Side-chain swaps in a nanobody against a resolvase/invertase-type recombinase domain

The starting design was a nanobody (VHH) docked through CDR2 and CDR3 onto a largely helical face of its target, a resolvase/invertase-type recombinase catalytic domain-containing protein from the FCB group. All structures and binding outcomes here were computed, not measured.

Target sequence: MNKAICYIRIGPLETRKALFRKSSQKRCLQQYCQDEAIDVLLTLIDDKVVASVPLSDRLGGNDLLNMVKTEGIQHIITWRLDRLFRNASDSYNYITSWQEAGIIFHVIDLNANTVRTDLESGLHFMNTISVLADMEHNLPAERTKASIKLKKKHHIVYGITPFGYNLSGNQLVPNETEQEIIGQVQFWRGEGWSLRRIAGKLNEMAVPTKRSYKATKSTKWYASTVRYLLQNPLYGRLNKDSRP

Starting nanobody: EVQLLESGGGLVQAGDSLRLSCAASGRTISKYVMGWFRQAPGKEREFVAAISAILGITYYADSVKGRFTISRDNAKNTVYLQMNSLKPEDTAIYYCAALRPRLLPYLREASAYLYWGQGTQVTVSS

Modelled complex:
Amino acid sequence: MNKAICYIRIGPLETRKALFRKSSQKRCLQQYCQDEAIDVLLTLIDDKVVASVPLSDRLGGNDLLNMVKTEGIQHIITWRLDRLFRNASDSYNYITSWQEAGIIFHVIDLNANTVRTDLESGLHFMNTISVLADMEHNLPAERTKASIKLKKKHHIVYGITPFGYNLSGNQLVPNETEQEIIGQVQFWRGEGWSLRRIAGKLNEMAVPTKRSYKATKSTKWYASTVRYLLQNPLYGRLNKDSRP
Amino acid sequence: EVQLLESGGGLVQAGDSLRLSCAASGRTISKYVMGWFRQAPGKEREFVAAISAILGITYYADSVKGRFTISRDNAKNTVYLQMNSLKPEDTAIYYCAALRPRLLPYLREASAYLYWGQGTQVTVSS
Repeated sequence: MNKAICYIRIGPLETRKALFRKSSQKRCLQQYCQDEAIDVLLTLIDDKVVASVPLSDRLGGNDLLNMVKTEGIQHIITWRLDRLFRNASDSYNYITSWQEAGIIFHVIDLNANTVRTDLESGLHFMNTISVLADMEHNLPAERTKASIKLKKKHHIVYGITPFGYNLSGNQLVPNETEQEIIGQVQFWRGEGWSLRRIAGKLNEMAVPTKRSYKATKSTKWYASTVRYLLQNPLYGRLNKDSRP
Repeated sequence: EVQLLESGGGLVQAGDSLRLSCAASGRTISKYVMGWFRQAPGKEREFVAAISAILGITYYADSVKGRFTISRDNAKNTVYLQMNSLKPEDTAIYYCAALRPRLLPYLREASAYLYWGQGTQVTVSS
């Protein structure tokens, strides 16, 4: 009727912390399910597993994912968000897939509040993790070899430093002024501004161009310059040009 | 690390004005987008105002436009919120916060801000 799977995870360095103990999480989950009249089908436990291990690679986590497909459950319940998920992207992707399957996700303690995805608190929660997930894509987690390689490739191909960066020795370092300008352009585009309007505003404010990654003589912003800035994968996924 | 400390809160009557200050220490705030958020009892923390670091562009929640003014003084490492024509619904704890400039598209989202002050209480009686 109201069948749930509860999920517990304890990291290797968390075993001595009273709040994280298996018994503490079990008690919290049991009390919550009793208060909400939810029938616990199974409590899955991943002991001595760090959060960075993908859910599908955990013994209990993999069982959870399989049981979602086969057992006709209505609820997935965990103590805190970081028991299940590595990051906001994980949270968003799993929780939305469970919602589409008609499964209600419960977090007992999110900033001292209980969240259920079938309630108004769930709407606010999903909006928040959607923003955090989007930020994770826009701040390359691949400040990584791939991100560094892309920055270097741009410099090699065009023979100029890309907008948003300076050369310091033989390394590209962020140009803080230009980083704000990138963020500002993305903000205006997200507010529905046309490329022409954005370029006009930048010119009105006398915002300097980089000597262009196209090596133009112009110090003015054009719609094409703004488009190139917004579509360049070097600046993250907020621009949504289909590049990874 | 940036440490932020708000001041200037208090009890006032509807229609009054207050000026909040946010003094920063540890590092200069000249390169951060600075924001003000507020939290009324039983409500989520909500965006009030922000000011960009380089371009100096100001942003306001619709509920405070025309009444509140955000400003910064980089020489004093301080951000201000001038609050005019205060209403009882402005009653809240007001928080100062700092955001990386590249994250400016998320300036309305509390979760995007790196550094937070402890807050100052503003109470507006009718």

Numbering is sequential along each chain, not by an antibody scheme. CDR2 gathered around target Glu180 and Gln184, while CDR3 covered target Phe187 and reached Asp134 and Tyr235. Each candidate was made from, and compared with, the working design, the best so far. Swapped residues are always the nanobody's.

1. Ala53 to Ser, Ile57 to Val and Leu104 to Gln: predicted binding deteriorated sharply. No reliable pose emerged. Ala53 had made a backbone hydrogen bond to target Glu180, Ile57 had rested on Gln184, Trp188 and Met205, and Leu104 on Gly183, Gln184 and Phe187. Reduced hydrophobic cover was a plausible cause, though no swap was isolated.

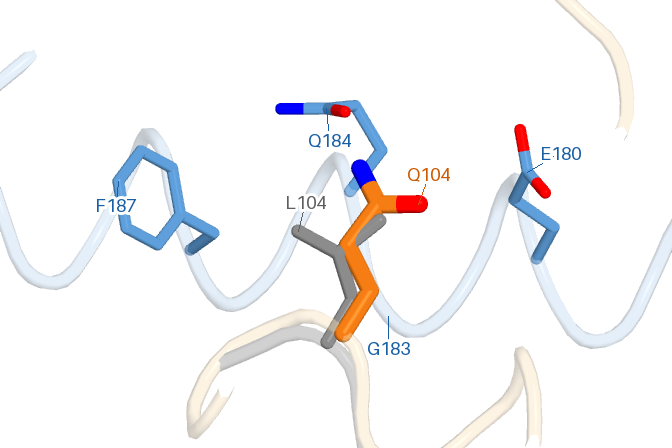
Leu104 to Gln, overlaid on the earlier pose near target Gln184 and Phe187, with the old side chain gray, the new orange and target residues blue. Only one of the repeated predictions is pictured each time, with dashes for its possible hydrogen bonds; a bond that most other predictions lack is treated as absent in the text.

2. The predicted outcome of Ile57 to Asn, Tyr106 to Asn and Arg108 to Tyr was a large loss. The nanobody could not be placed with confidence. The swaps made a hydrophobic CDR2 contact polar and removed the CDR3 side chains that had hydrogen-bonded to target Asp134 and formed a salt bridge with Glu191.

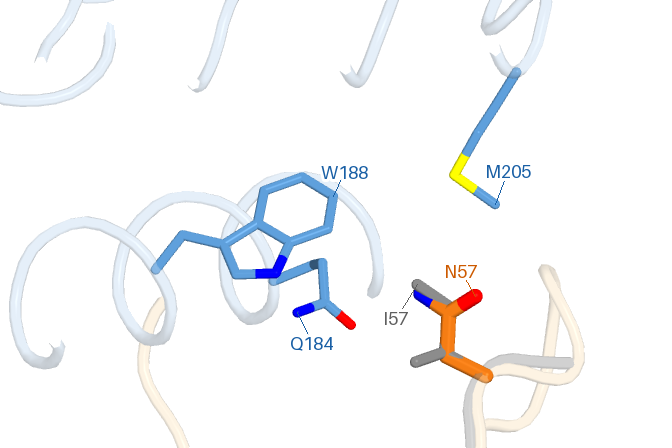
Ile57 to Asn, overlaid on the earlier pose near target Gln184, Trp188 and Met205.

3. With Ile54 to Ala, Tyr106 to Phe and Ser111 to Leu, the nanobody was predicted to outbind the working design. The pose shifted. Phe106 exchanged the hydrogen bond to target Asp134 for packing against Val131, Leu132, Met135 and Leu238. Ser111 had lacked a steady partner, whereas Leu111 reached target Phe125, Thr128, Ile129 and Leu132. Ala54 kept its backbone bond to target Glu180. Burial of nonpolar surface probably helped, but the credit was shared. All three swaps were carried forward.

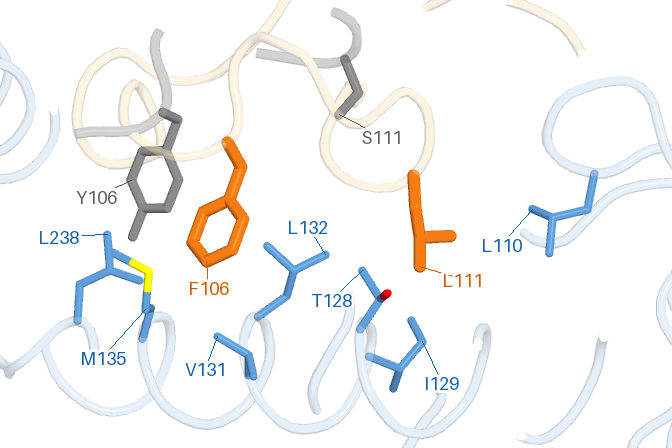
Tyr106 to Phe and Ser111 to Leu, with target Ile129, Val131, Leu132 and Met135.

4. Pro105 to Tyr left predicted engagement about level. The tyrosine kept target Gln186 and Leu238 but lost Gly183, and nanobody Phe106 left Leu238. The larger ring brought no evident benefit, so proline stayed.

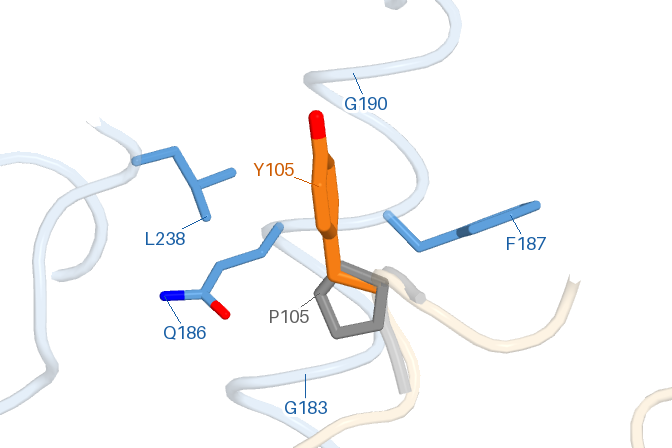
Pro105 to Tyr, with target Gly183, Gln186 and Leu238.

5. Arg102 to Ser compromised predicted affinity. The arginine had lain along target Gln179 and Ile182, hydrogen-bonding to Gln186 and the Tyr235 backbone. Serine touched only target Leu139 and was presumably too short to reach those acceptors.

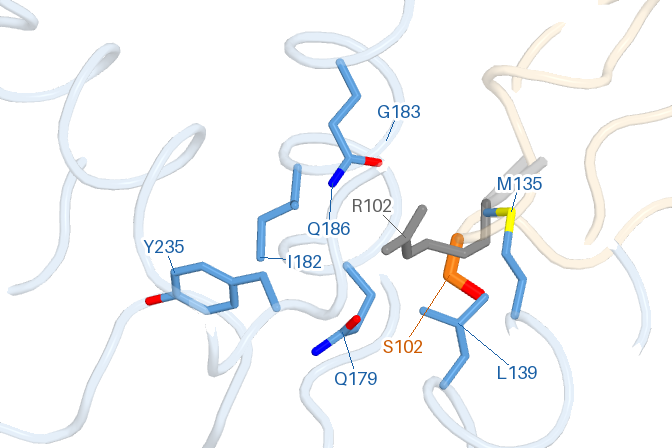
Arg102 to Ser, with target Leu139, Gln186 and Tyr235.

6. Leu55 to Asp, Arg102 to Tyr and Leu104 to Ile: modelled binding fell steeply. No dependable pose remained. Aspartate brought negative charge near target Glu180, where leucine had packed against Gln184 and Met205. Tyrosine removed the arginine's hydrogen-bonding tip, and isoleucine moved the branch point of the side chain over target Phe187. Any could have contributed.

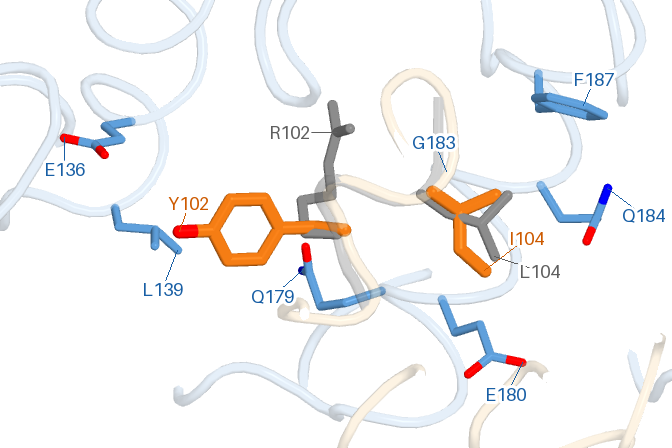
Arg102 to Tyr and Leu104 to Ile, overlaid on the earlier pose near target Gln179 and Phe187.

7. For Ser52 to Asp, the computed outcome was a large loss. The complex had no convincing pose. Serine had hydrogen-bonded to target Glu180, and a carboxylate in its place would probably repel that glutamate.

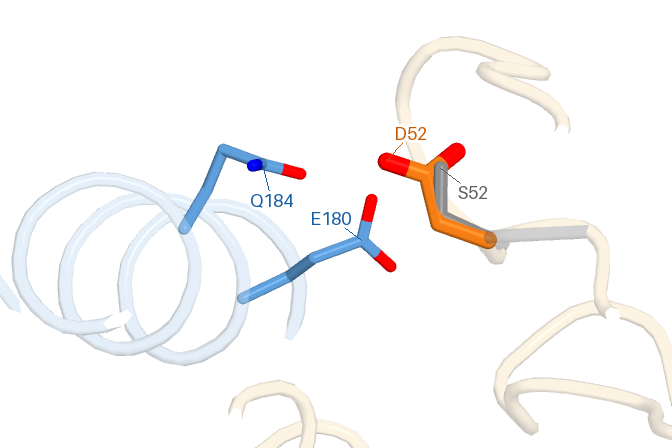
Ser52 to Asp, overlaid on the earlier pose near target Glu180 and Gln184.

8. With Leu104 to His, the nanobody was predicted to fall far short of the working design. Its placement became uncertain. Leucine had covered target Gly183 beside Gln184 and Phe187. Glycine leaves a shallow hollow on a helix, which likely suited leucine's shape and nonpolar character better than a flat, polar ring.

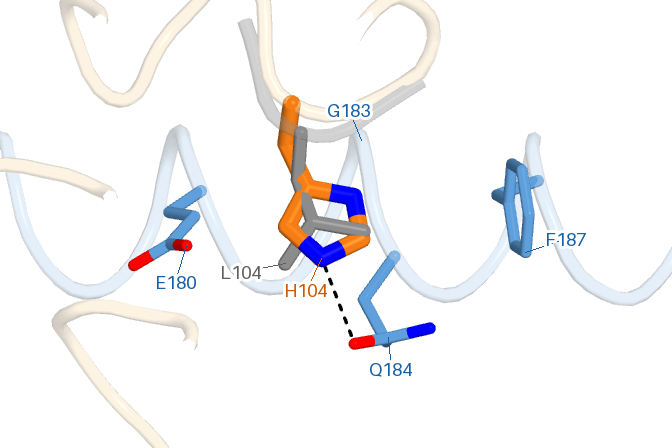
Leu104 to His, with target Gly183, Gln184 and Phe187.

9. Ser52 to Pro, Arg102 to Gly and Leu111 to Gly greatly reduced predicted engagement. In a shifted pose, Pro52 only grazed target Glu180 and Gly102 only brushed Gln186, both without the former hydrogen bonds. Gly111 gave up the hydrophobic patch around target Ile129. These losses together probably accounted for the decline.

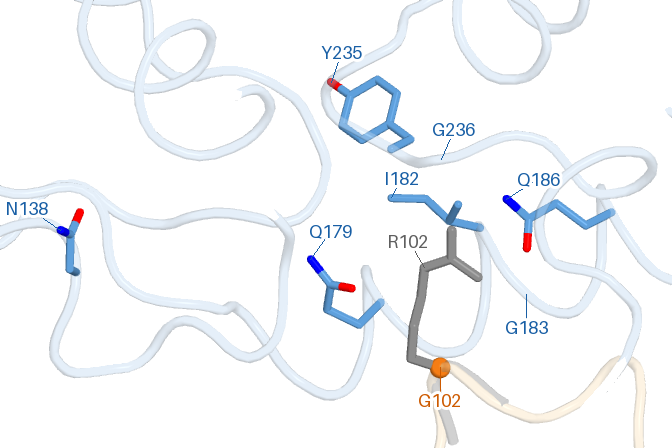
Arg102 to Gly, with target Gln179, Gln186 and Tyr235.

10. Leu103 to Val roughly conserved predicted affinity. Both side chains lay against target Met135, suggesting that a smaller hydrophobic group sufficed. Leucine was retained.

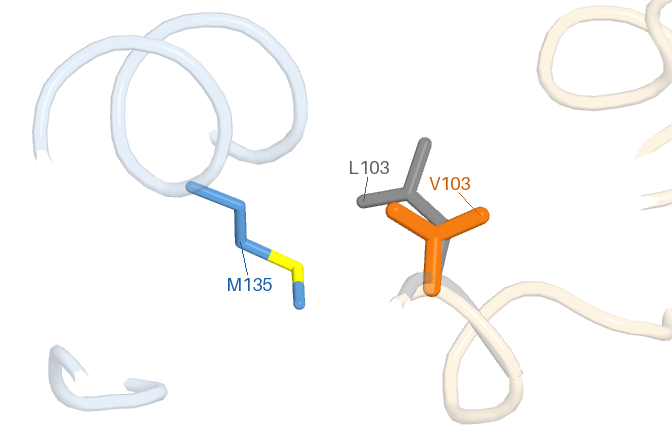
Leu103 to Val, with target Met135.

11. Pro101 to Gly: predicted binding improved. Proline had pressed against target Glu180, whereas glycine only skimmed Gln179, Glu180 and Gly183. Nanobody Lys31 gained a hydrogen bond to target Thr177 and Leu55 reached Ile181, but Ser52 and the Leu55 backbone lost their bonds to Glu180. These mixed changes did not clearly explain the gain; a more flexible CDR3 may have settled better. The swap joined the working design.

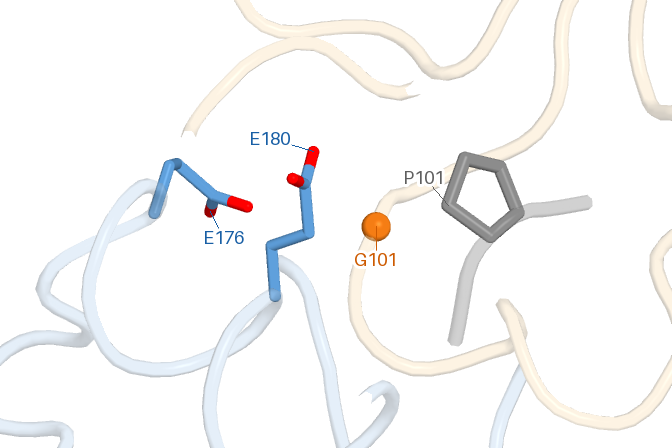
Pro101 to Gly, with target Glu176 and Glu180.

12. The predicted result of Ala54 to Asn, Arg100 to Asn and Leu103 to Asn was a large loss. The pose moved, and Asn54 added hydrogen bonds to target Thr177 and Glu180. However, position 100 lost its hold on target Leu139 and Pro140, and position 103 on Met135 and Leu139. The new bonds apparently did not repay the lost packing.

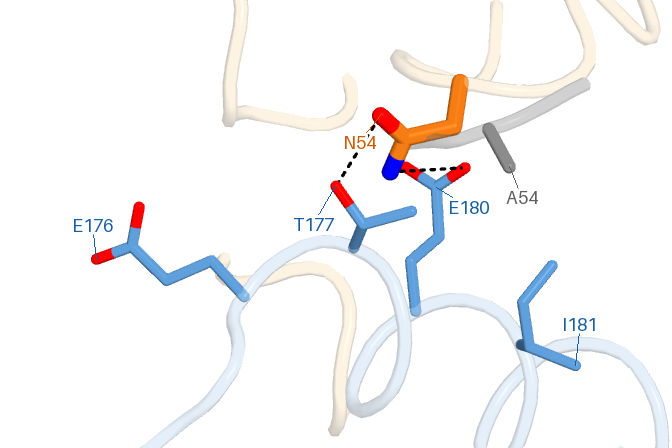
Ala54 to Asn, with target Thr177 and Glu180.

13. With Ile57 to Leu, Leu103 to Asp and Leu104 to Tyr, the nanobody was expected to bind far more weakly. Leu57 kept target Trp188 and Met205, and Tyr104 kept its neighbours while adding a hydrogen bond to Gln184. Asp103, however, left target Met135 and Leu139, and in the altered pose nanobody Arg102 lost Gln179, Ile182 and Tyr235. Charge at 103 or bulk at 104 may have displaced the loop.

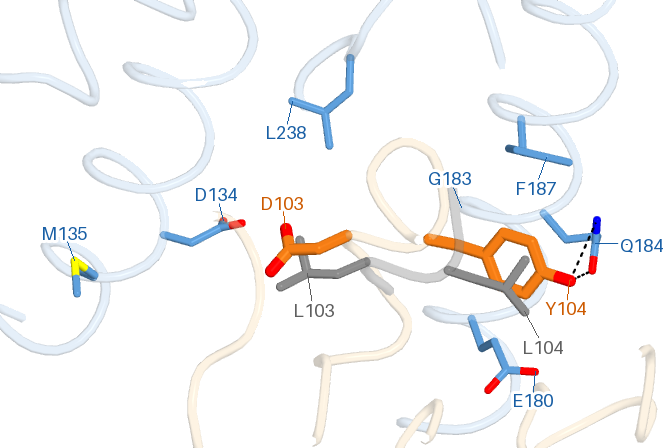
Leu104 to Tyr and Leu103 to Asp, with target Met135, Gln184 and Phe187.

14. Leu107 to Tyr reduced predicted engagement. Tyrosine still met target Phe187, but nanobody Leu104 lost Glu180 and Phe187, and Pro105 lost Gln186. The larger, more polar side chain seemed to disturb its neighbours' seating.

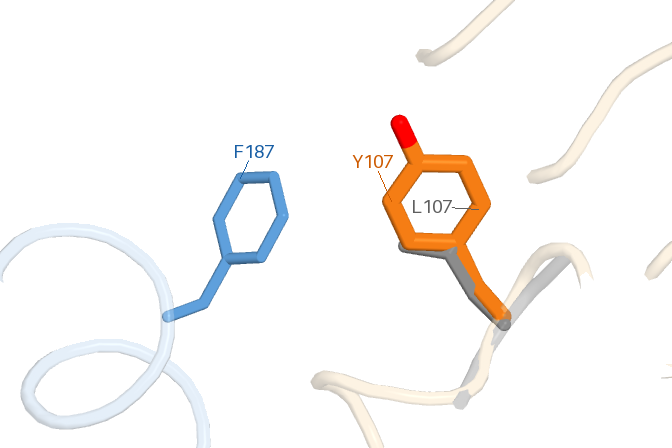
Leu107 to Tyr beside target Phe187, with the old binder overlaid on the new pose.

15. Ile57 to Ala, Leu103 to Glu and Phe106 to Tyr severely compromised predicted affinity. The nanobody shifted. Ala57 no longer reached target Trp188 or Met205, Glu103 traded Met135 and Leu139 for a faint touch on Arg243, and Tyr106 retained only Leu238. Depleted hydrophobic packing was the likely collective cause.

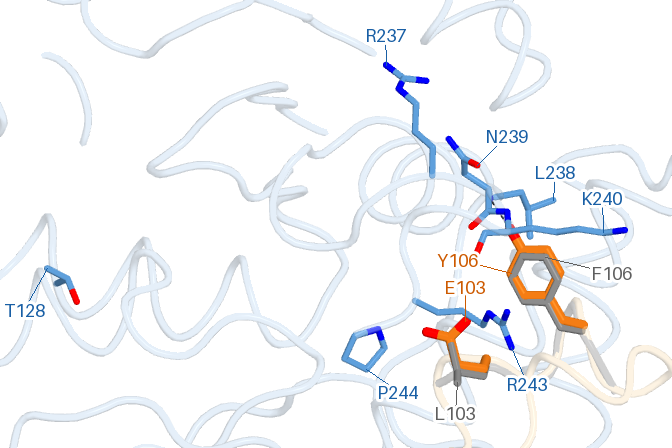
Phe106 to Tyr and Leu103 to Glu, with target Leu238 and Arg243.

16. Leu107 to Glu: modelled binding deteriorated sharply. No credible pose was found. Leucine had packed against target Phe187, whose nonpolar ring would poorly compensate a carboxylate for lost water. Like the tyrosine swap, this suggested a preference for a compact, nonpolar side chain.

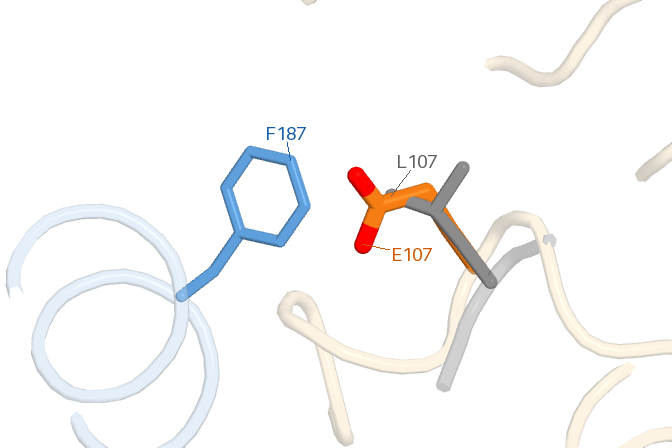
Leu107 to Glu, overlaid on the earlier pose beside target Phe187.

The best design overall was candidate 11, carrying Ile54 to Ala, Pro101 to Gly, Tyr106 to Phe and Ser111 to Leu. It was predicted to bind far better than the start, with moderate confidence in the modelled interface.

Final nanobody: EVQLLESGGGLVQAGDSLRLSCAASGRTISKYVMGWFRQAPGKEREFVAAISAALGITYYADSVKGRFTISRDNAKNTVYLQMNSLKPEDTAIYYCAALRGRLLPFLREALAYLYWGQGTQVTVSS

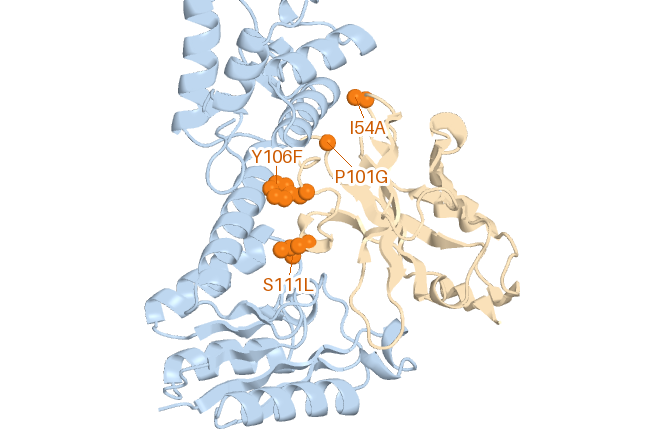
The final complex, with the target pale blue, the nanobody pale orange and side chains differing from the start as orange spheres.

The predictions favored a binder that covered two hydrophobic areas of this target. Around target Gly183 and Phe187, they preferred leucine at nanobody positions 104 and 107. Across target Ile129, Val131, Leu132, Met135 and Leu139, they favored Phe106, Leu111 and an aliphatic residue at 103, although the first two were never tested alone. Nonpolar Leu55 and Ile57 extended the cover toward target Met205, also without isolated tests.

Among polar contacts, the predictions favored a long hydrogen-bond donor, Arg102, reaching target Gln186 and the Tyr235 backbone, while the backbone of nanobody Ala53 and Ala54 held target Glu180. Glycine was preferred to proline at 101, and position 105 tolerated proline or tyrosine. The predictions disfavored acidic residues facing target Glu180 or Phe187, polar rings at 104 or 107, and shortening Arg102. Combinations that gained hydrogen bonds while surrendering hydrophobic packing also fared poorly.